# Editing a minibinder against an ASCH domain-containing protein

The target was an ASCH domain-containing protein from Bacillales.

Target sequence: MNEAITQYWAQFLQQHPHAELYEAFSFAHTKELADELGSYVVNGTKTATRSAKVLYDKLGDPLPQVGMYSIVLNGDEQPIAIIETTEVTIVPMNEVSEAFAVAEGEGTYDDWWRGHVAYFSETLPQHGEAFSDDMLLVCERFQRVK

Starting binder: HPETPEEELRRKYARNKPKLAELLEEVFESGEMTPEFYEEALDIFFDLGPHITPELIEEIREEFGLEDEVYEPVKVMAAIQSALARAAERNGAQ

A model of the two together, with the target as the first chain:
Amino acid sequence: MNEAITQYWAQFLQQHPHAELYEAFSFAHTKELADELGSYVVNGTKTATRSAKVLYDKLGDPLPQVGMYSIVLNGDEQPIAIIETTEVTIVPMNEVSEAFAVAEGEGTYDDWWRGHVAYFSETLPQHGEAFSDDMLLVCERFQRVK
Amino acid sequence: HPETPEEELRRKYARNKPKLAELLEEVFESGEMTPEFYEEALDIFFDLGPHITPELIEEIREEFGLEDEVYEPVKVMAAIQSALARAAERNGAQ
């Protein structure tokens, strides 16, 4: 049921009538982790996220674009923030900077690496793809605007 | 050949159009967009998936003769459902 998300976006549009919505999503598939990572966006310690480029290509989805907005959901699919994309780069995973990895709010570069190896190794096969150290990532930076 | 995003959207729209027409007709007859209308319309737009285009939404407006008071909520619902479907598609089904 997405009525709360629809109302949340409609309210934002009243003050931002030309805003373009890119996605509405949570940062994890478990409630506990989604709530945790969402809280980091709300408190300002998480200002970046990444996605596997191959999934955009496979699904025919447009890449995120600077100036578009997305709605962050908690683990109960309730809206908790709106973010504006401020930077989009395509980077091999093993060339992601420490600064970017830390901006994702999940700890050190080593924490980021191990977490994302586990994440992509689990999720990519669901799409018929496989993890590799040099797979391309869509790296986004963002700022919270609501 | 594999189905393109546009071909997929058109197939799904054709599948959902009879129900959408029924829902919109009920709005025209009653003059009201009820909670049931919103619930069912949101389900339709979610099923249309991550590739809903402005062209399709304008086509819906023109074909069903939607006035702004119905058209604007329809645009918002379609944008939200497409955005949710797009994210769900990449994150896998849960």

All structures and binding outcomes here were computed, and none was checked by experiment.

## L84Y

Compared with the starting design, which served as the first reference, L84Y was predicted to bind more weakly. L84, on the binder's fourth helix, had rested against target I5 and A24, whereas the mutant could not be placed reliably. A rigid aromatic ring may have been hard to accommodate on this small aliphatic patch.

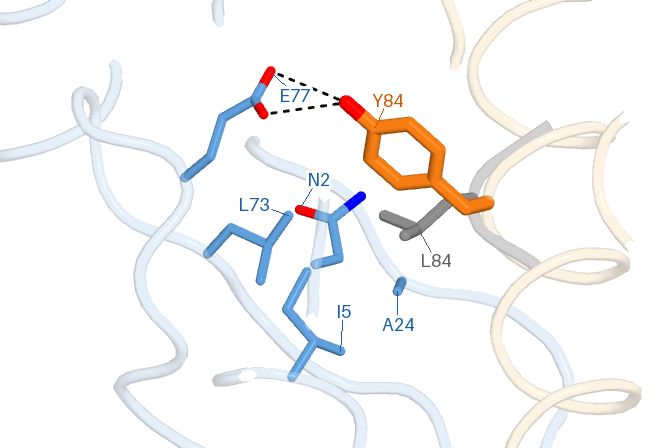
L84Y near target N2, I5 and A24, with the old side chain gray, the new one orange and target residues blue. In every panel, a dashed line is a polar contact in that particular model; the text follows the consensus of the predictions, so the two can differ.

## M77T

Predicted affinity decreased sharply with M77T. Binder M77, also on helix 4, had only grazed target T6, so its contacts did little to explain why the mutant lacked a dependable pose. One possibility is that threonine, a beta-branched residue and a poorer helix former, unsettled the main binding helix.

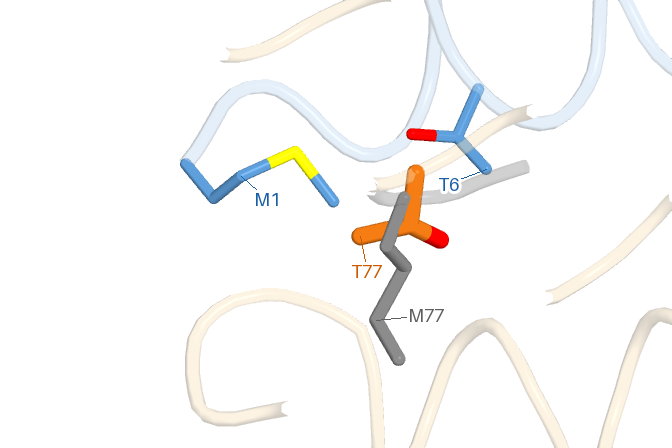
M77T beside target M1 and T6.

## L42P

The L42P mutant was far inferior by the score. L42, in binder helix 2, had made only glancing contact with target N2, E3 and T6, yet with proline no convincing complex emerged. Proline lacks the amide hydrogen needed for helical hydrogen bonding, so a distorted backbone seemed a likelier cause than the missing leucine.

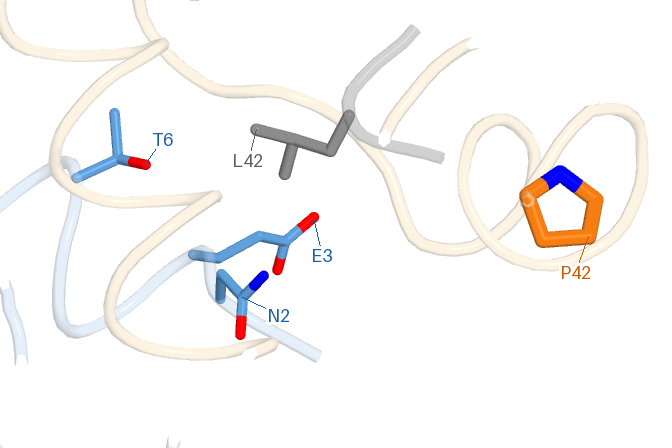
L42P overlaid on the reference pose, near target N2, E3 and T6.

## Q81N

With Q81N, predicted affinity decreased. Q81 had reached from binder helix 4 to form a hydrogen bond with target N2, and the mutant's placement was uncertain. Asparagine offers the same amide on a chain one methylene shorter, which suggests that reach or geometry mattered here.

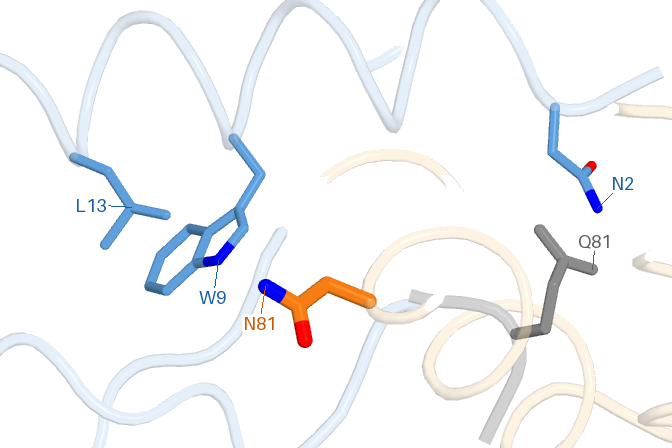
Q81N on the reference pose, with target N2, W9 and L13.

## R90M

R90M was predicted to bind much more weakly. Near the end of binder helix 4, R90 had formed salt bridges with target E23 and D61 and lain against L55, Y56 and L59. It also had a hydrogen bond to target Y56 and a backbone-mediated one to H127.

The mutant had no well-defined binding mode. Methionine can mimic arginine's hydrocarbon stem but not its charged, hydrogen-bonding tip, which was probably important beside these acidic residues.

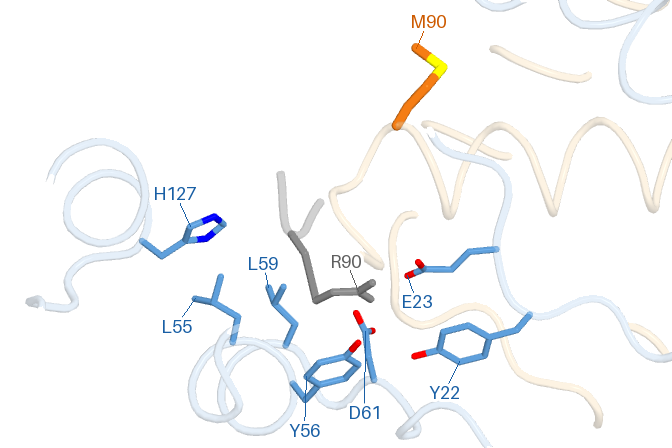
R90M superimposed on the reference pose, among target E23, L55, Y56, L59 and D61.

## I80V

I80V was predicted to bind much more tightly and became the reference. I80, on binder helix 4, had sat against a hydrophobic patch made of target I5, W9 and L21. Valine kept those partners and added T6. Along the same helix, binder V76 now met target A10, binder R86 leaned on target E23, and binder A83 formed a backbone-to-backbone hydrogen bond with target A24.

Valine is nonpolar and beta-branched like isoleucine, but one carbon smaller. Since the gains spread over several turns, the trim may have let the whole helix seat better.

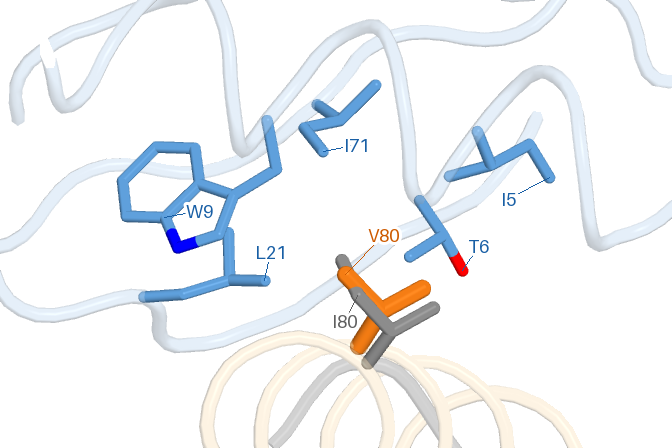
I80V against target I5, T6, W9 and L21.

## L84R

Added to the I80V reference, L84R left predicted affinity about the same and was not kept. Leucine's packing against target N2, I5 and A24 gave way to a hydrogen bond with N2 and a salt bridge with target E77. Elsewhere, binder A87 picked up target E23, while binder V80 lost target L21.

The polar gains apparently offset the lost packing. Arginine can bend toward partners at the edge of a patch, which may be why it was tolerated where the stiffer tyrosine was not.

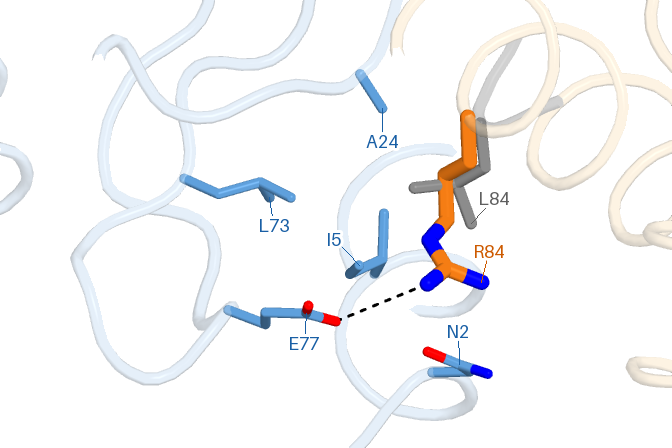
L84R with target N2, I5, A24 and E77.

## R86Y

By the score, R86Y was far inferior to the reference. R86, on binder helix 4, had lain along target Y22 and E23 and hydrogen-bonded to the Y22 backbone. No trustworthy pose was found for the mutant. The broad ring perhaps could not follow this target loop as a slender, flexible chain could.

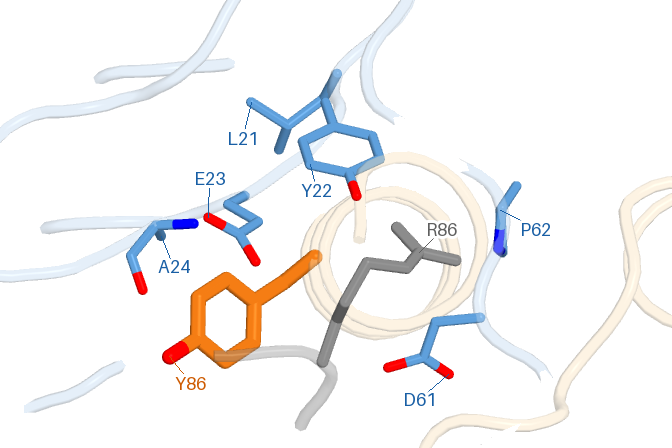
R86Y laid onto the reference pose, near target Y22, E23, D61 and P62.

## V80N

V80N caused a large decrease in predicted affinity. Binder V80 had nestled among target I5, T6, W9 and L21, and the asparagine mutant did not settle into a clear position. The two side chains are similar in size, so polarity was the likely problem: burying an amide costs hydrogen bonds to water that a mostly nonpolar patch cannot repay.

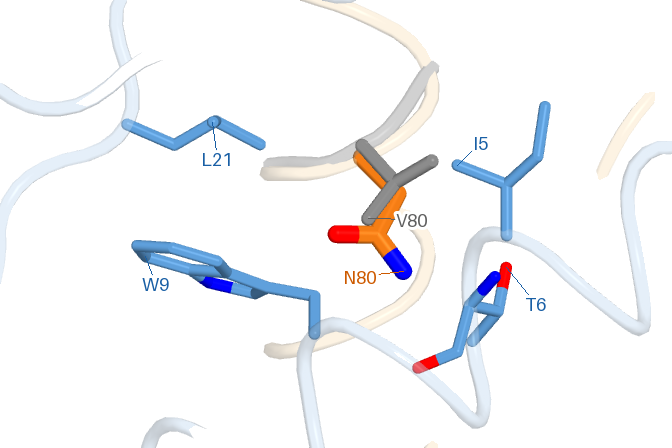
V80N on the reference pose, facing target I5, T6, W9 and L21.

## R90Y

The R90Y mutant was predicted to bind far more weakly. In this reference, binder R90 had a salt bridge to target E23, packing against L55, Y56 and L59, and a backbone hydrogen bond to H127. With tyrosine, the modelled complex was unreliable. Neither a flexible nor an aromatic neutral residue had stood in for arginine, which pointed to a need for its charge as well as its length.

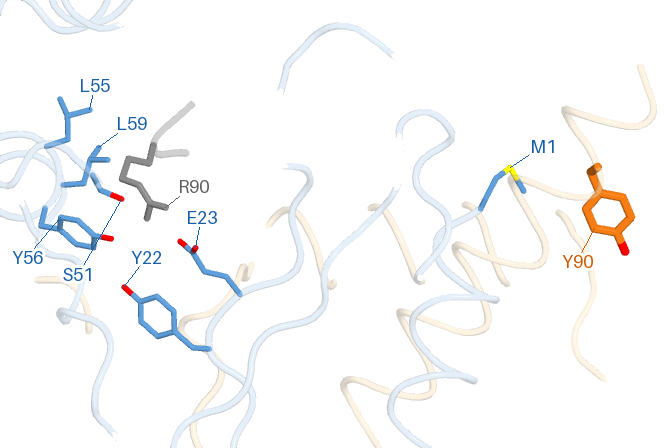
R90Y overlaid on the reference pose, with target E23, L55, Y56 and L59.

## Q94L

Predicted affinity decreased steeply for Q94L. The binder's last residue, in a loop beyond helix 4, had touched target H29 and hydrogen-bonded to it. The mutant gave no credible pose for comparison. Leucine's side chain cannot form hydrogen bonds, which may have contributed, although this terminal contact only partly explained so large an effect.

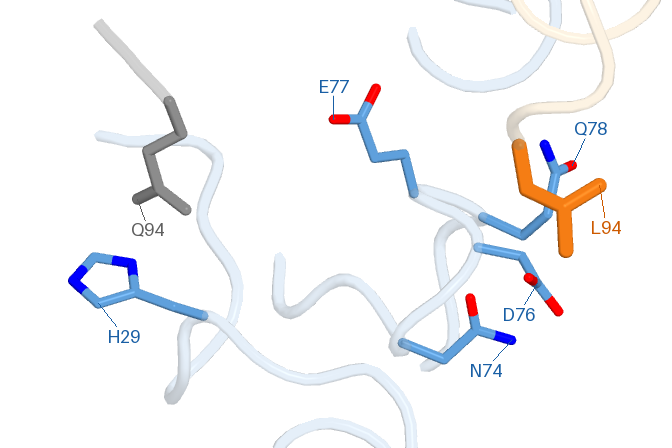
Q94L placed on the reference pose, near target H29, N74 and D76.

## L42G

L42G was superior by the score and was carried forward, making L42G+I80V the reference. Leucine had skimmed target N2, E3 and T6, and glycine merely brushed N2. The gains came nearby on binder helix 2: Y38 made a backbone hydrogen bond to target N2 and met T6, and binder E39 hydrogen-bonded to the backbone of target M1. Binder V80, meanwhile, lost contact with target T6 and L21.

Removing the side chain plausibly let helix 2 approach the target's N-terminus. Glycine usually costs some helix stability, but unlike proline it preserves the backbone amide hydrogen, which could explain their opposite outcomes.

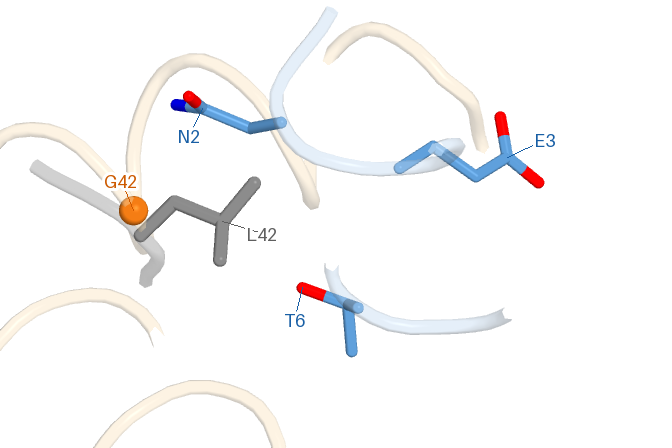
L42G next to target N2, E3 and T6.

## A83Y

Against the new reference, A83Y was predicted to bind much more weakly. A83, on binder helix 4, had fitted against target L21 and E23 while its backbone bonded to that of target A24. The mutant could not be positioned with any certainty. Where main chains come this close there is little spare room, and tyrosine probably forced them apart.

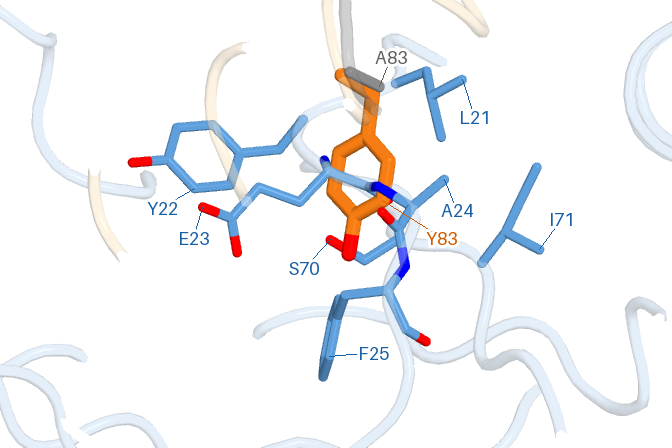
A83Y superimposed on the reference pose, among target L21, E23, A24 and F25.

## R86M

R86M came out about level by the score, so the reference stayed. Methionine gave up arginine's hydrogen bond to the target Y22 backbone, but still lay against Y22 and E23 and also reached P62. Binder E39 lost its hydrogen bonds to the backbone of target M1 and N2.

Taken with R86Y, this suggested that binder position 86 depended more on a long, pliable shape than on charge. The same swap had fared very differently at position 90, where arginine formed a salt bridge.

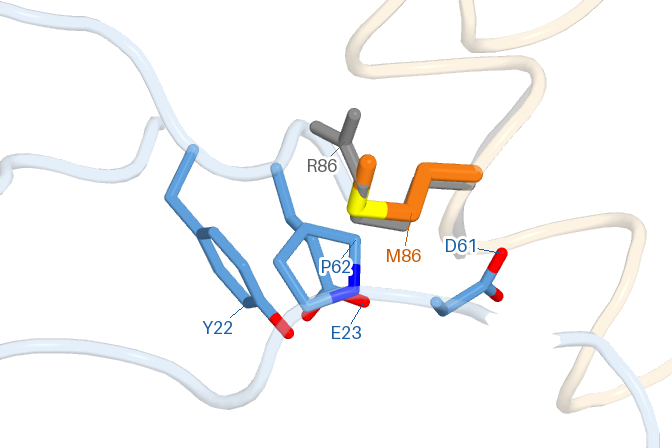
R86M alongside target Y22, E23, D61 and P62.

## H51E

Predicted affinity was essentially unchanged by H51E, and the edit was not retained. H51, in a binder loop, had rested on target D61 and hydrogen-bonded to it, whereas glutamate made no lasting target contact. Binder R86 gained contact with target P62 but lost its bond to the Y22 backbone. The loop may have let glutamate turn away from the like-charged aspartate, and the histidine contact seemed dispensable.

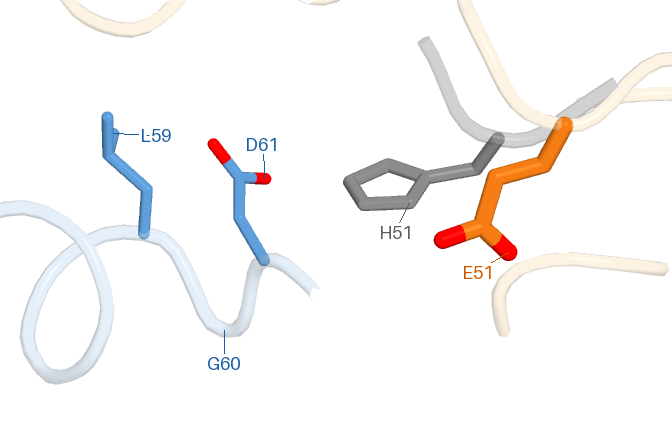
H51E near target L59, G60 and D61.

## F64L

F64L proved far inferior by the score. F64, in binder helix 3, had no persistent contact with the target, so the interface offered no explanation for the mutant's ill-defined pose. The ring may have supported the binder's own fold in a way that the smaller leucine could not.

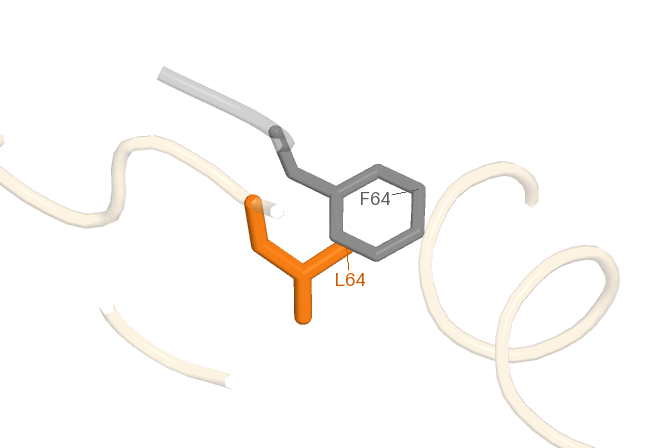
F64L on the reference pose, with no target residue close enough to draw.

## The design and what the predictions favored

The best design overall was L42G+I80V, which had a confidently modelled interface and was predicted to bind much more tightly than the start.

Final binder: HPETPEEELRRKYARNKPKLAELLEEVFESGEMTPEFYEEAGDIFFDLGPHITPELIEEIREEFGLEDEVYEPVKVMAAVQSALARAAERNGAQ

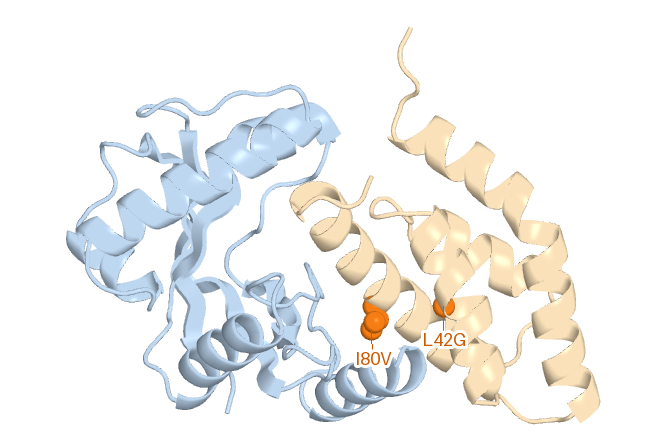
The whole final complex, with the target pale blue, the binder pale orange and the edited positions 42 and 80 as orange spheres.

Binder helix 4 carried most of the interface, and the predictions favored compact nonpolar side chains at its center. Valine at 80 suited target I5 and W9 better than the larger isoleucine or polar asparagine did, with binder V76 covering target T6, W9 and A10 alongside. Alanine at 83 appeared to leave room for the backbone bond to target A24.

Around that center, the predictions favored glutamine at binder position 81 to reach target N2, leucine or arginine at 84, and a long flexible chain such as arginine or methionine at 86. Position 90 did best with arginine, which paired with target E23 while lying against L55 and Y56. On binder helix 2, glycine at 42 was preferred, apparently helping Y38 and E39 engage the target's N-terminus.

The things to avoid, by these predictions, were tyrosine at binder positions 83, 84, 86 and 90, a neutral residue at 90, a polar one at 80, and proline at 42. They also favored keeping binder F64, M77 and Q94: none was a main contact in the final complex, yet the replacement tried at each greatly decreased predicted affinity.